User: The target is the HTH-type transcriptional activator hxlR from Bacteroidota.

Target sequence: MRKESSANLENETILRDYCQAMKTLQLFSGRWKISILFAIYSSVKTYTELKSLLPNVSDRMLAKQLNELITDRLLEKEKTKTTSSYRLTSRGRNICKLLELLRTFEDEKS

Starting minibinder: NGEEESESEEEREMDRRLRRQFVEIAKRLYEARKGRMSDDEKEMMELLIELGERGVLSARTIAMYLGVYFRGASPELVRKLADTLRDIRADAQ

The two are predicted to dock like this:
Amino acid sequence: MRKESSANLENETILRDYCQAMKTLQLFSGRWKISILFAIYSSVKTYTELKSLLPNVSDRMLAKQLNELITDRLLEKEKTKTTSSYRLTSRGRNICKLLELLRTFEDEKS
Amino acid sequence: NGEEESESEEEREMDRRLRRQFVEIAKRLYEARKGRMSDDEKEMMELLIELGERGVLSARTIAMYLGVYFRGASPELVRKLADTLRDIRADAQ
Repeated sequence: MRKESSANLENETILRDYCQAMKTLQLFSGRWKISILFAIYSSVKTYTELKSLLPNVSDRMLAKQLNELITDRLLEKEKTKTTSSYRLTSRGRNICKLLELLRTFEDEKS
Repeated sequence: NGEEESESEEEREMDRRLRRQFVEIAKRLYEARKGRMSDDEKEMMELLIELGERGVLSARTIAMYLGVYFRGASPELVRKLADTLRDIRADAQ
């Protein structure tokens, strides 16, 4: 094991604590939200279109994720007589811009 | 339905707890590294902490910004990330 300065030790401790919090975050429900946001970022989507784009998601889980995104003000729901459509808010678009930047970054690092 | 509402409240409480953890991590990182941060990195970190404390950002969003910093984002990417935080702050009003 290499000796490190106290500044380097604090940086390692910070990163360790970040990784531990990330493990907890990944166990926490919500993995569909990023996929939902990206799907709607390309164009307004109906519930049925989102369901077909997200294999293995249940109706209960998809409705839950969409409601949480609306509560967080990332999506708006538009109802018609026959269907519901979802569009991004300005805040949702800003999150999607972030996600695009991160995807490009990960591609460059691989 | 009561179980679903209870699960949703538990998930919201977990997100609030994780958000506090990531905000604390961001504060520690800022204090440890601010003397070596660029102006854009400082602005990104300051906005991240402010918006995280206000509850504007989810735990996942804060974690994504921190992850990019830990992986060594270019100065151009850091500037763009700070811009996204400014936009989010503007929308929070």

All structures and binding outcomes here are computed predictions, not measurements.

In the first round, is changing the binder with Arg12His and Phe22Leu an upgrade?

Expert: No, a predicted downgrade, so the starting design stays. In the binder's first helix, Phe22 packs against target Tyr18, Ala21, Met22 and Leu25, while Arg12 only grazes target Thr71 and Asp72. The variant cannot be placed reliably, so its contacts are unknown. Leucine may fill that hydrophobic patch less well than a ring, but either change could be responsible.

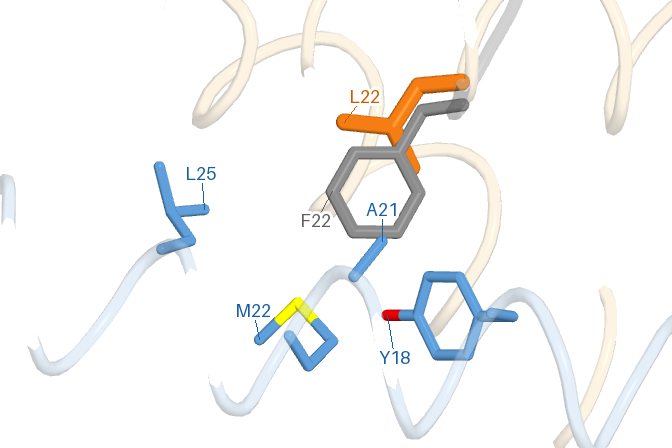
Phe22Leu beside target Tyr18, Ala21, Met22 and Leu25, with the old side chain gray, the new one orange and target residues blue. Each close-up shows one of several predicted models, with close polar atoms joined by dashes; the text goes by what most predictions agree on, which may be fewer bonds.

User: Should Glu11Tyr with Arg28Lys be avoided?

Expert: Yes, predicted binding drops, and both are discarded. On the first helix, Glu11 forms a salt bridge with target Lys64, and Arg28 pairs with target Glu10 and Asp17. No dependable pose emerges for the variant. Tyrosine gives up a negative charge while lysine keeps a positive one, making Glu11Tyr the likelier cause.

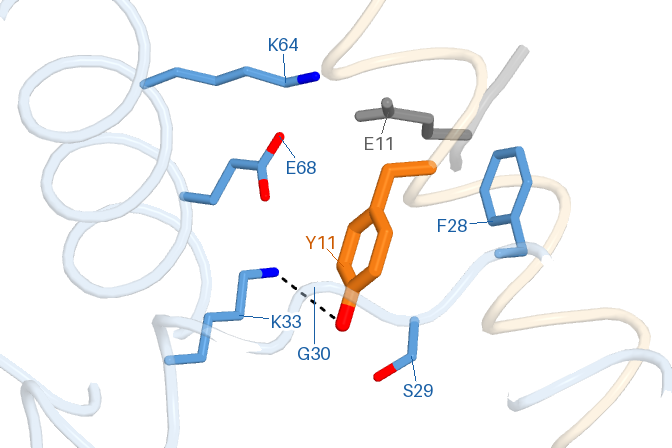
Glu11Tyr with target Phe28, Lys33, Lys64 and Glu68.

User: Is binding worse or better with Phe70Met and Leu81Ile?

Expert: Far better in the prediction, making this the best design so far. In the third helix, Phe70 lies against target Ile14, Leu15 and Tyr18, whereas Met70 keeps only Tyr18. In the fourth, either residue at 81 meets target Leu101. Elsewhere, binder Ser8 gains a hydrogen bond to target Glu68, binder Tyr65 gains one to the backbone of target Leu98, and binder Leu29 reaches target Ile14, though some packing on target Leu99 and Leu102 goes. The new side chains may let the helices settle better, but neither can be credited alone.

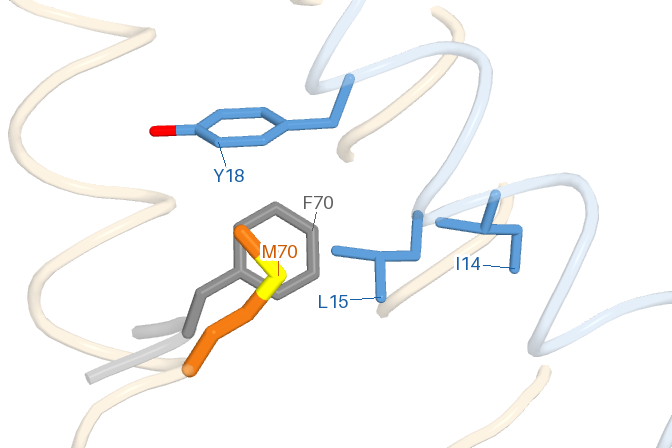
Phe70Met beside target Ile14, Leu15 and Tyr18.

User: Which better describes the Glu4Arg, Ile88Arg variant: a stronger binder than the best design so far, or a weaker one?

Expert: A far weaker one, as modelled, and it is dropped. Glu4, near the binder's start, rests against target Arg60, and fourth-helix Ile88 against target Asn94, Ile95 and Leu98. The variant's placement is uncertain, but one arginine plausibly faces a like charge while the other brings charge into a largely nonpolar patch.

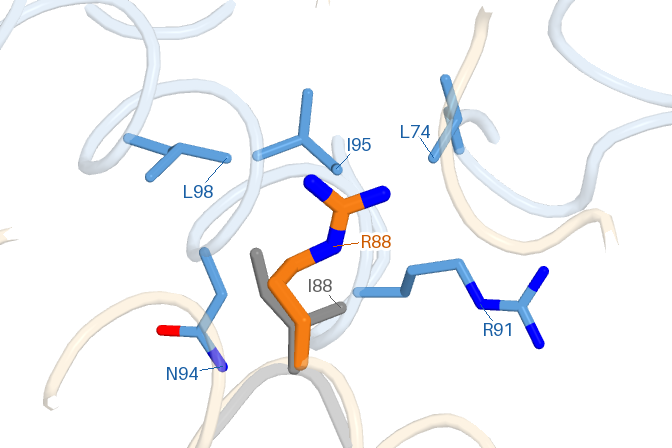
Ile88Arg, laid onto the earlier design's pose, near target Asn94, Ile95 and Leu98.

User: Is binding better after Arg28Gln and Arg60Leu, or not?

Expert: Not better; predicted binding is about unchanged, and neither is kept. Gln28 still touches target Ile14 but loses the salt bridges to target Glu10 and Asp17, which suggests they are dispensable. In the binder's third helix, Leu60 packs against target Leu25 as the arginine does.

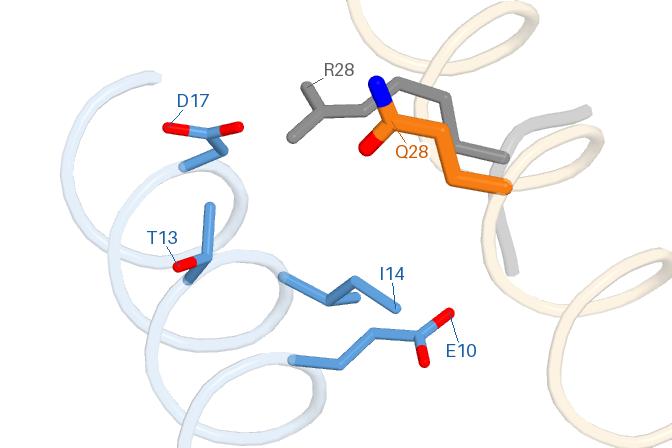
Arg28Gln with target Glu10, Ile14 and Asp17.

User: Do Gln21Val and Asp91Gln strengthen binding?

Expert: No, computed binding gets weaker, so both are left behind. First-helix position 21 hardly reaches target Ala21 either way. Fourth-helix Asp91 hydrogen-bonds to target Ser90 and Asn94, while Gln91 loses the Ser90 bond and the packing against target Arg91. The shorter, negative aspartate probably suits this polar spot better.

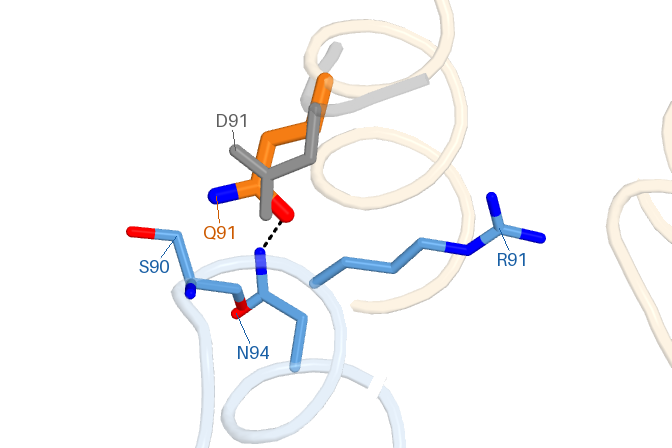
Asp91Gln beside target Ser90, Arg91 and Asn94.

User: Is Arg36Ser with Thr61Ile an upgrade?

Expert: Yes, a predicted upgrade, and both carry forward. Third-helix Thr61 only brushes target Leu98 and Leu99, whereas Ile61 packs against target Ile95. First-helix position 36 makes no lasting contact before or after. The added hydrophobic packing is therefore the likelier explanation, even though binder Ser8 loses its bond to target Glu68.

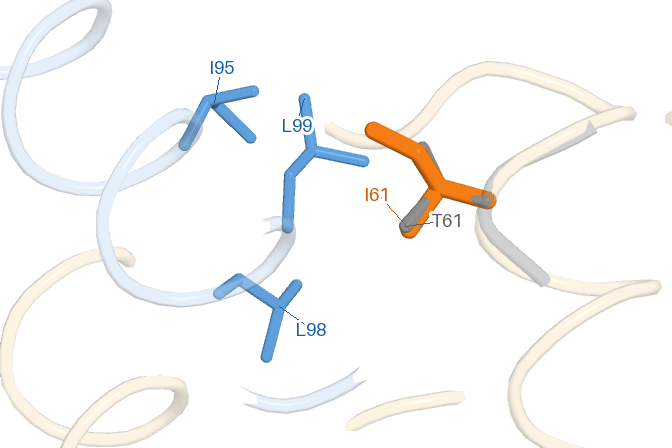
Thr61Ile with target Ile95, Leu98 and Leu99.

User: Should Arg60Thr with Ile81Met be avoided?

Expert: Yes, modelled binding drops sharply, and the pair is rejected. Binder position 60 shifts from target Leu25 to Ile34. Met81 gives up isoleucine's packing against target Leu101 and merely skims target Leu98. Binder Tyr65 also loses its hydrogen bonds to the target backbone. Either change might unsettle the fit along these leucines.

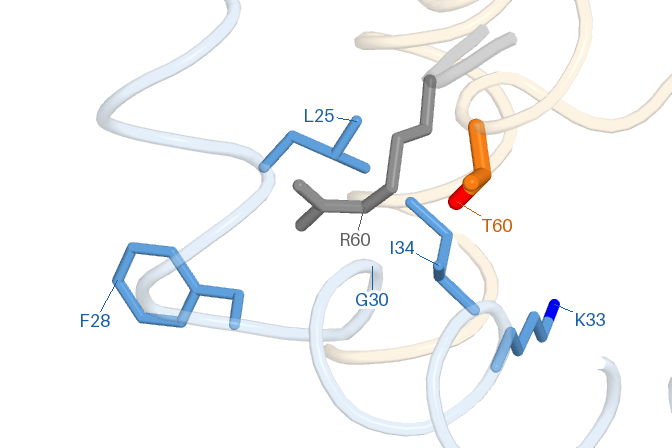
Arg60Thr near target Leu25, Phe28 and Ile34.

User: Is binding worse or better with Met64Arg and Tyr65Val?

Expert: Better, by prediction, and this becomes the best design so far. Both third-helix positions keep touching target Leu102. Arg64 adds a salt bridge to target Glu106, which binder Arg71 relinquishes. Val65 gives up tyrosine's hydrogen bonds to the target backbone and its packing against target Leu98, while binder Ile61 gains target Leu99. Arginine may suit the boundary between nonpolar and acidic surface, and valine may ease crowding, but their effects are not separated.

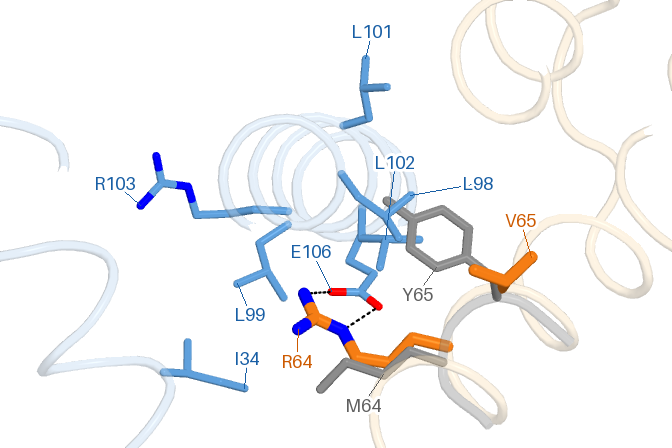
Met64Arg and Tyr65Val with target Leu98, Leu99, Leu102 and Glu106.

User: Is the Glu4Tyr, Val65Tyr variant a stronger binder or a weaker one?

Expert: A much weaker one in the prediction, so Glu4 and Val65 stay. Tyr4 still lies against target Arg60 but loses the salt bridge, along with a backbone hydrogen bond to target Lys64. Tyr65 regains its contacts with target Leu98, while binder Ile81 loses that residue and binder Arg71 loses target Lys109. The missing charge, the restored bulk or both could be responsible.

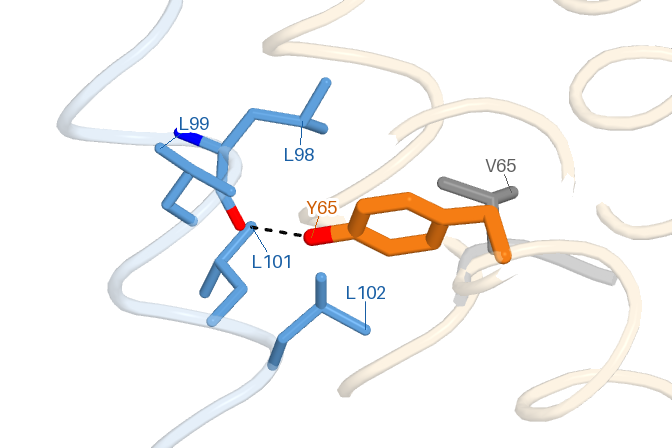
Val65Tyr beside target Leu98, Leu99, Leu101 and Leu102.

User: Is binding better after Glu5Trp and Arg33Gln, or not?

Expert: Not better; it is expected to stay about level, and neither first-helix change is adopted. Trp5 loses glutamate's salt bridge to target Arg60 and finds no steady partner. Gln33 turns a faint contact with target Asn11 into a hydrogen bond, and binder Glu11 pairs with target Lys64 again. Gains and losses may cancel.

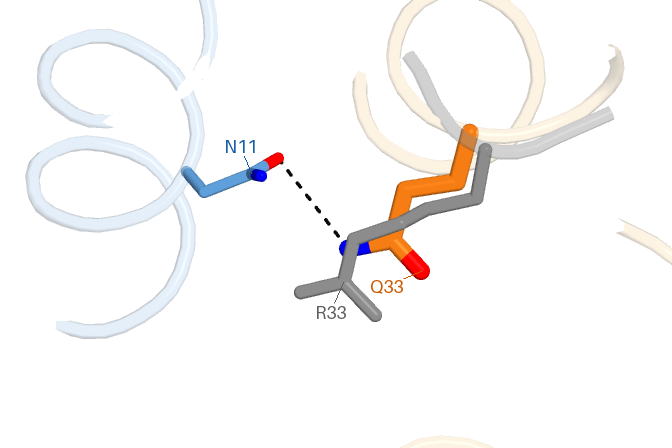
Arg33Gln beside target Asn11.

User: Do Ile61Val and Gly67Asn strengthen binding?

Expert: No, predicted binding stays about the same, and the best design so far stands. The smaller Val61 loses close packing against target Ile95 and Leu99, while third-helix position 67 only grazes target Tyr18 and Phe105 either way. The contacts do not explain why the lost packing costs so little, which cautions against crediting Ile61 alone for the earlier gain.

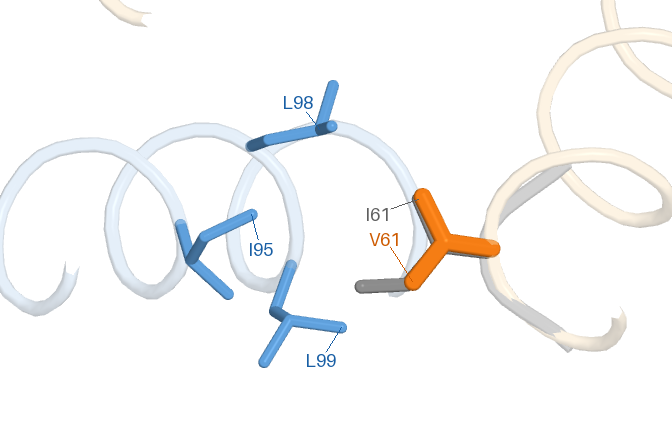
Ile61Val with target Ile95, Leu98 and Leu99.

User: Is Phe22Tyr with Ala92Ser an upgrade?

Expert: No, more of a predicted sidegrade, and it is not kept. Tyr22 keeps its ring against target Tyr18 and Ala21, trading packing on target Met22 and Leu25 for hydrogen bonds to the target backbone. Fourth-helix Ser92 bonds to target Arg91, which alanine scarcely reaches. New hydrogen bonds may gain little because polar groups must shed water to form them.

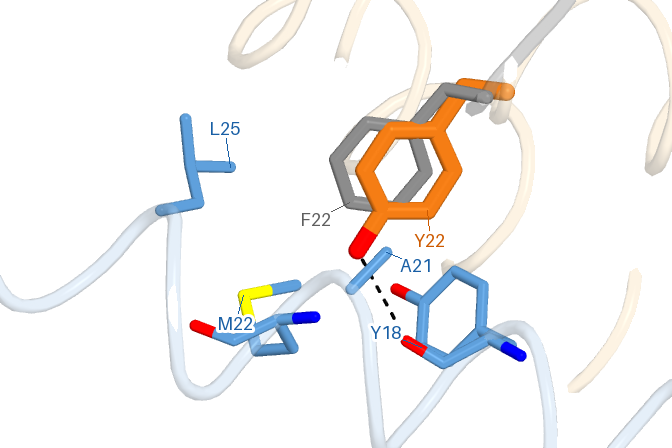
Phe22Tyr among target Tyr18, Ala21, Met22 and Leu25.

User: Should Arg28Lys with Val68Met be avoided?

Expert: Not necessarily; the pair is modelled as neutral, though it does not carry forward. Lys28 retains target Ile14 and Asp17 but loses Glu10. Third-helix Met68 keeps valine's contact with target Phe105 and adds target Leu102. Lysine's acceptability here points further toward Glu11Tyr as the problem in the second round.

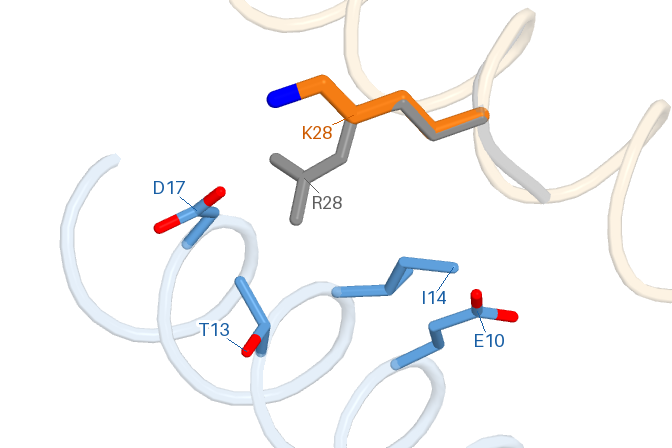
Arg28Lys with target Glu10, Ile14 and Asp17.

User: Is binding worse or better with Leu18Tyr and Ala73Gly?

Expert: Neither; computed binding is essentially unchanged, so both are set aside. The binder's new first-helix Tyr18 keeps target Ala21 and Thr24 but loses target Leu25, which binder Ala59 picks up. In a loop, Gly73 loosens alanine's contact with target Phe105. Neighbouring residues may compensate.

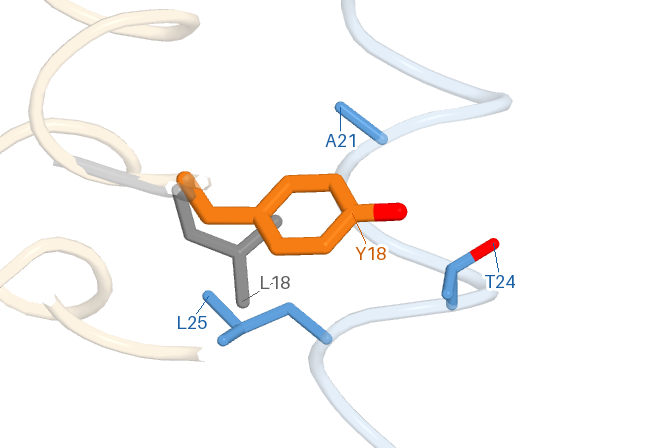
Leu18Tyr beside target Ala21, Thr24 and Leu25.

User: Which describes the Gln21Phe, Phe22Gly variant: a stronger binder or a weaker one?

Expert: A far weaker one, as predicted, and it is discarded. Phe21 reaches target Tyr18, where glutamine only skims target Ala21, but Gly22 loses nearly all the old ring's packing. Binder Met14 also loses target Phe28. A ring one position along apparently cannot substitute, and glycine may also destabilize the helix.

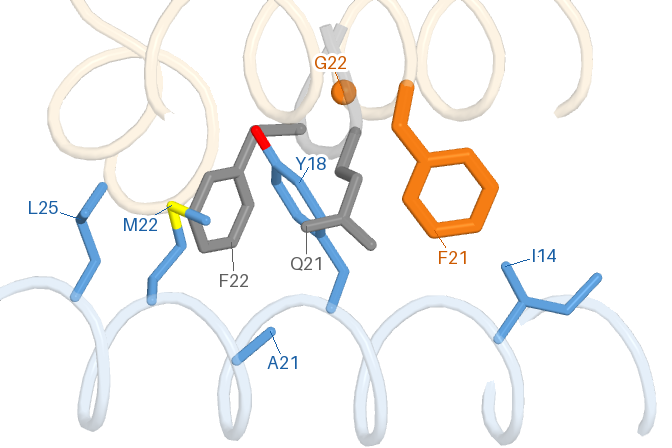
Gln21Phe and Phe22Gly with target Tyr18, Ala21, Met22 and Leu25.

User: Which design is best overall, and what does this target want from a binder?

Expert: The ninth round's design, which is predicted to bind far better than the start, with a confidently modelled interface. It carries Arg36Ser, Thr61Ile, Met64Arg, Tyr65Val, Phe70Met and Leu81Ile.

Final sequence: NGEEESESEEEREMDRRLRRQFVEIAKRLYEARKGSMSDDEKEMMELLIELGERGVLSARIIARVLGVYMRGASPELVRKIADTLRDIRADAQ

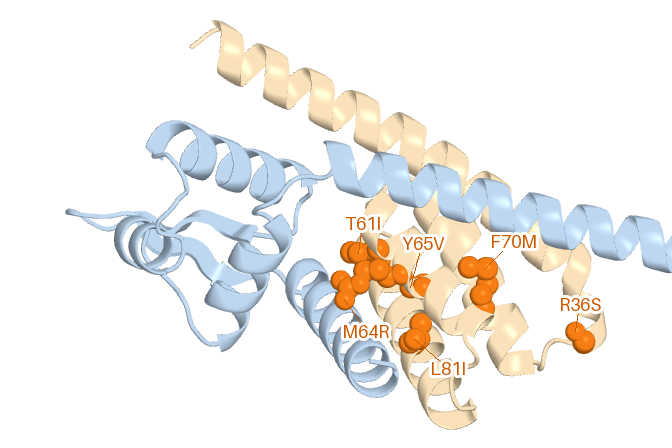
The final complex, with the target pale blue, the binder pale orange and side chains that differ from the start as orange spheres.

The predictions favor a hydrophobic centre with matched polar edges, though paired changes make each position's role an inference. An aromatic ring at binder position 22, phenylalanine or tyrosine, suits the patch around target Tyr18 and Ala21, with binder Met70 alongside. Branched nonpolar residues at binder positions 61, 65, 81 and 88 suit target Ile95, Leu98, Leu99, Leu101 and Leu102, and arginine or leucine at binder position 60 covers target Leu25.

At the edges, the favored pairings are binder Glu4 with target Arg60, binder Arg64 with target Glu106, and binder Asp91 with target Ser90 and Asn94. Binder positions 5, 18, 28, 33 and 68 appear more tolerant.

The predictions argue against removing the binder's ring at 22, replacing its acids at 4, 11 or 91, putting arginine at 88, or combining Thr60 with Met81. Extra hydrogen bonds alone do not reliably improve predicted binding.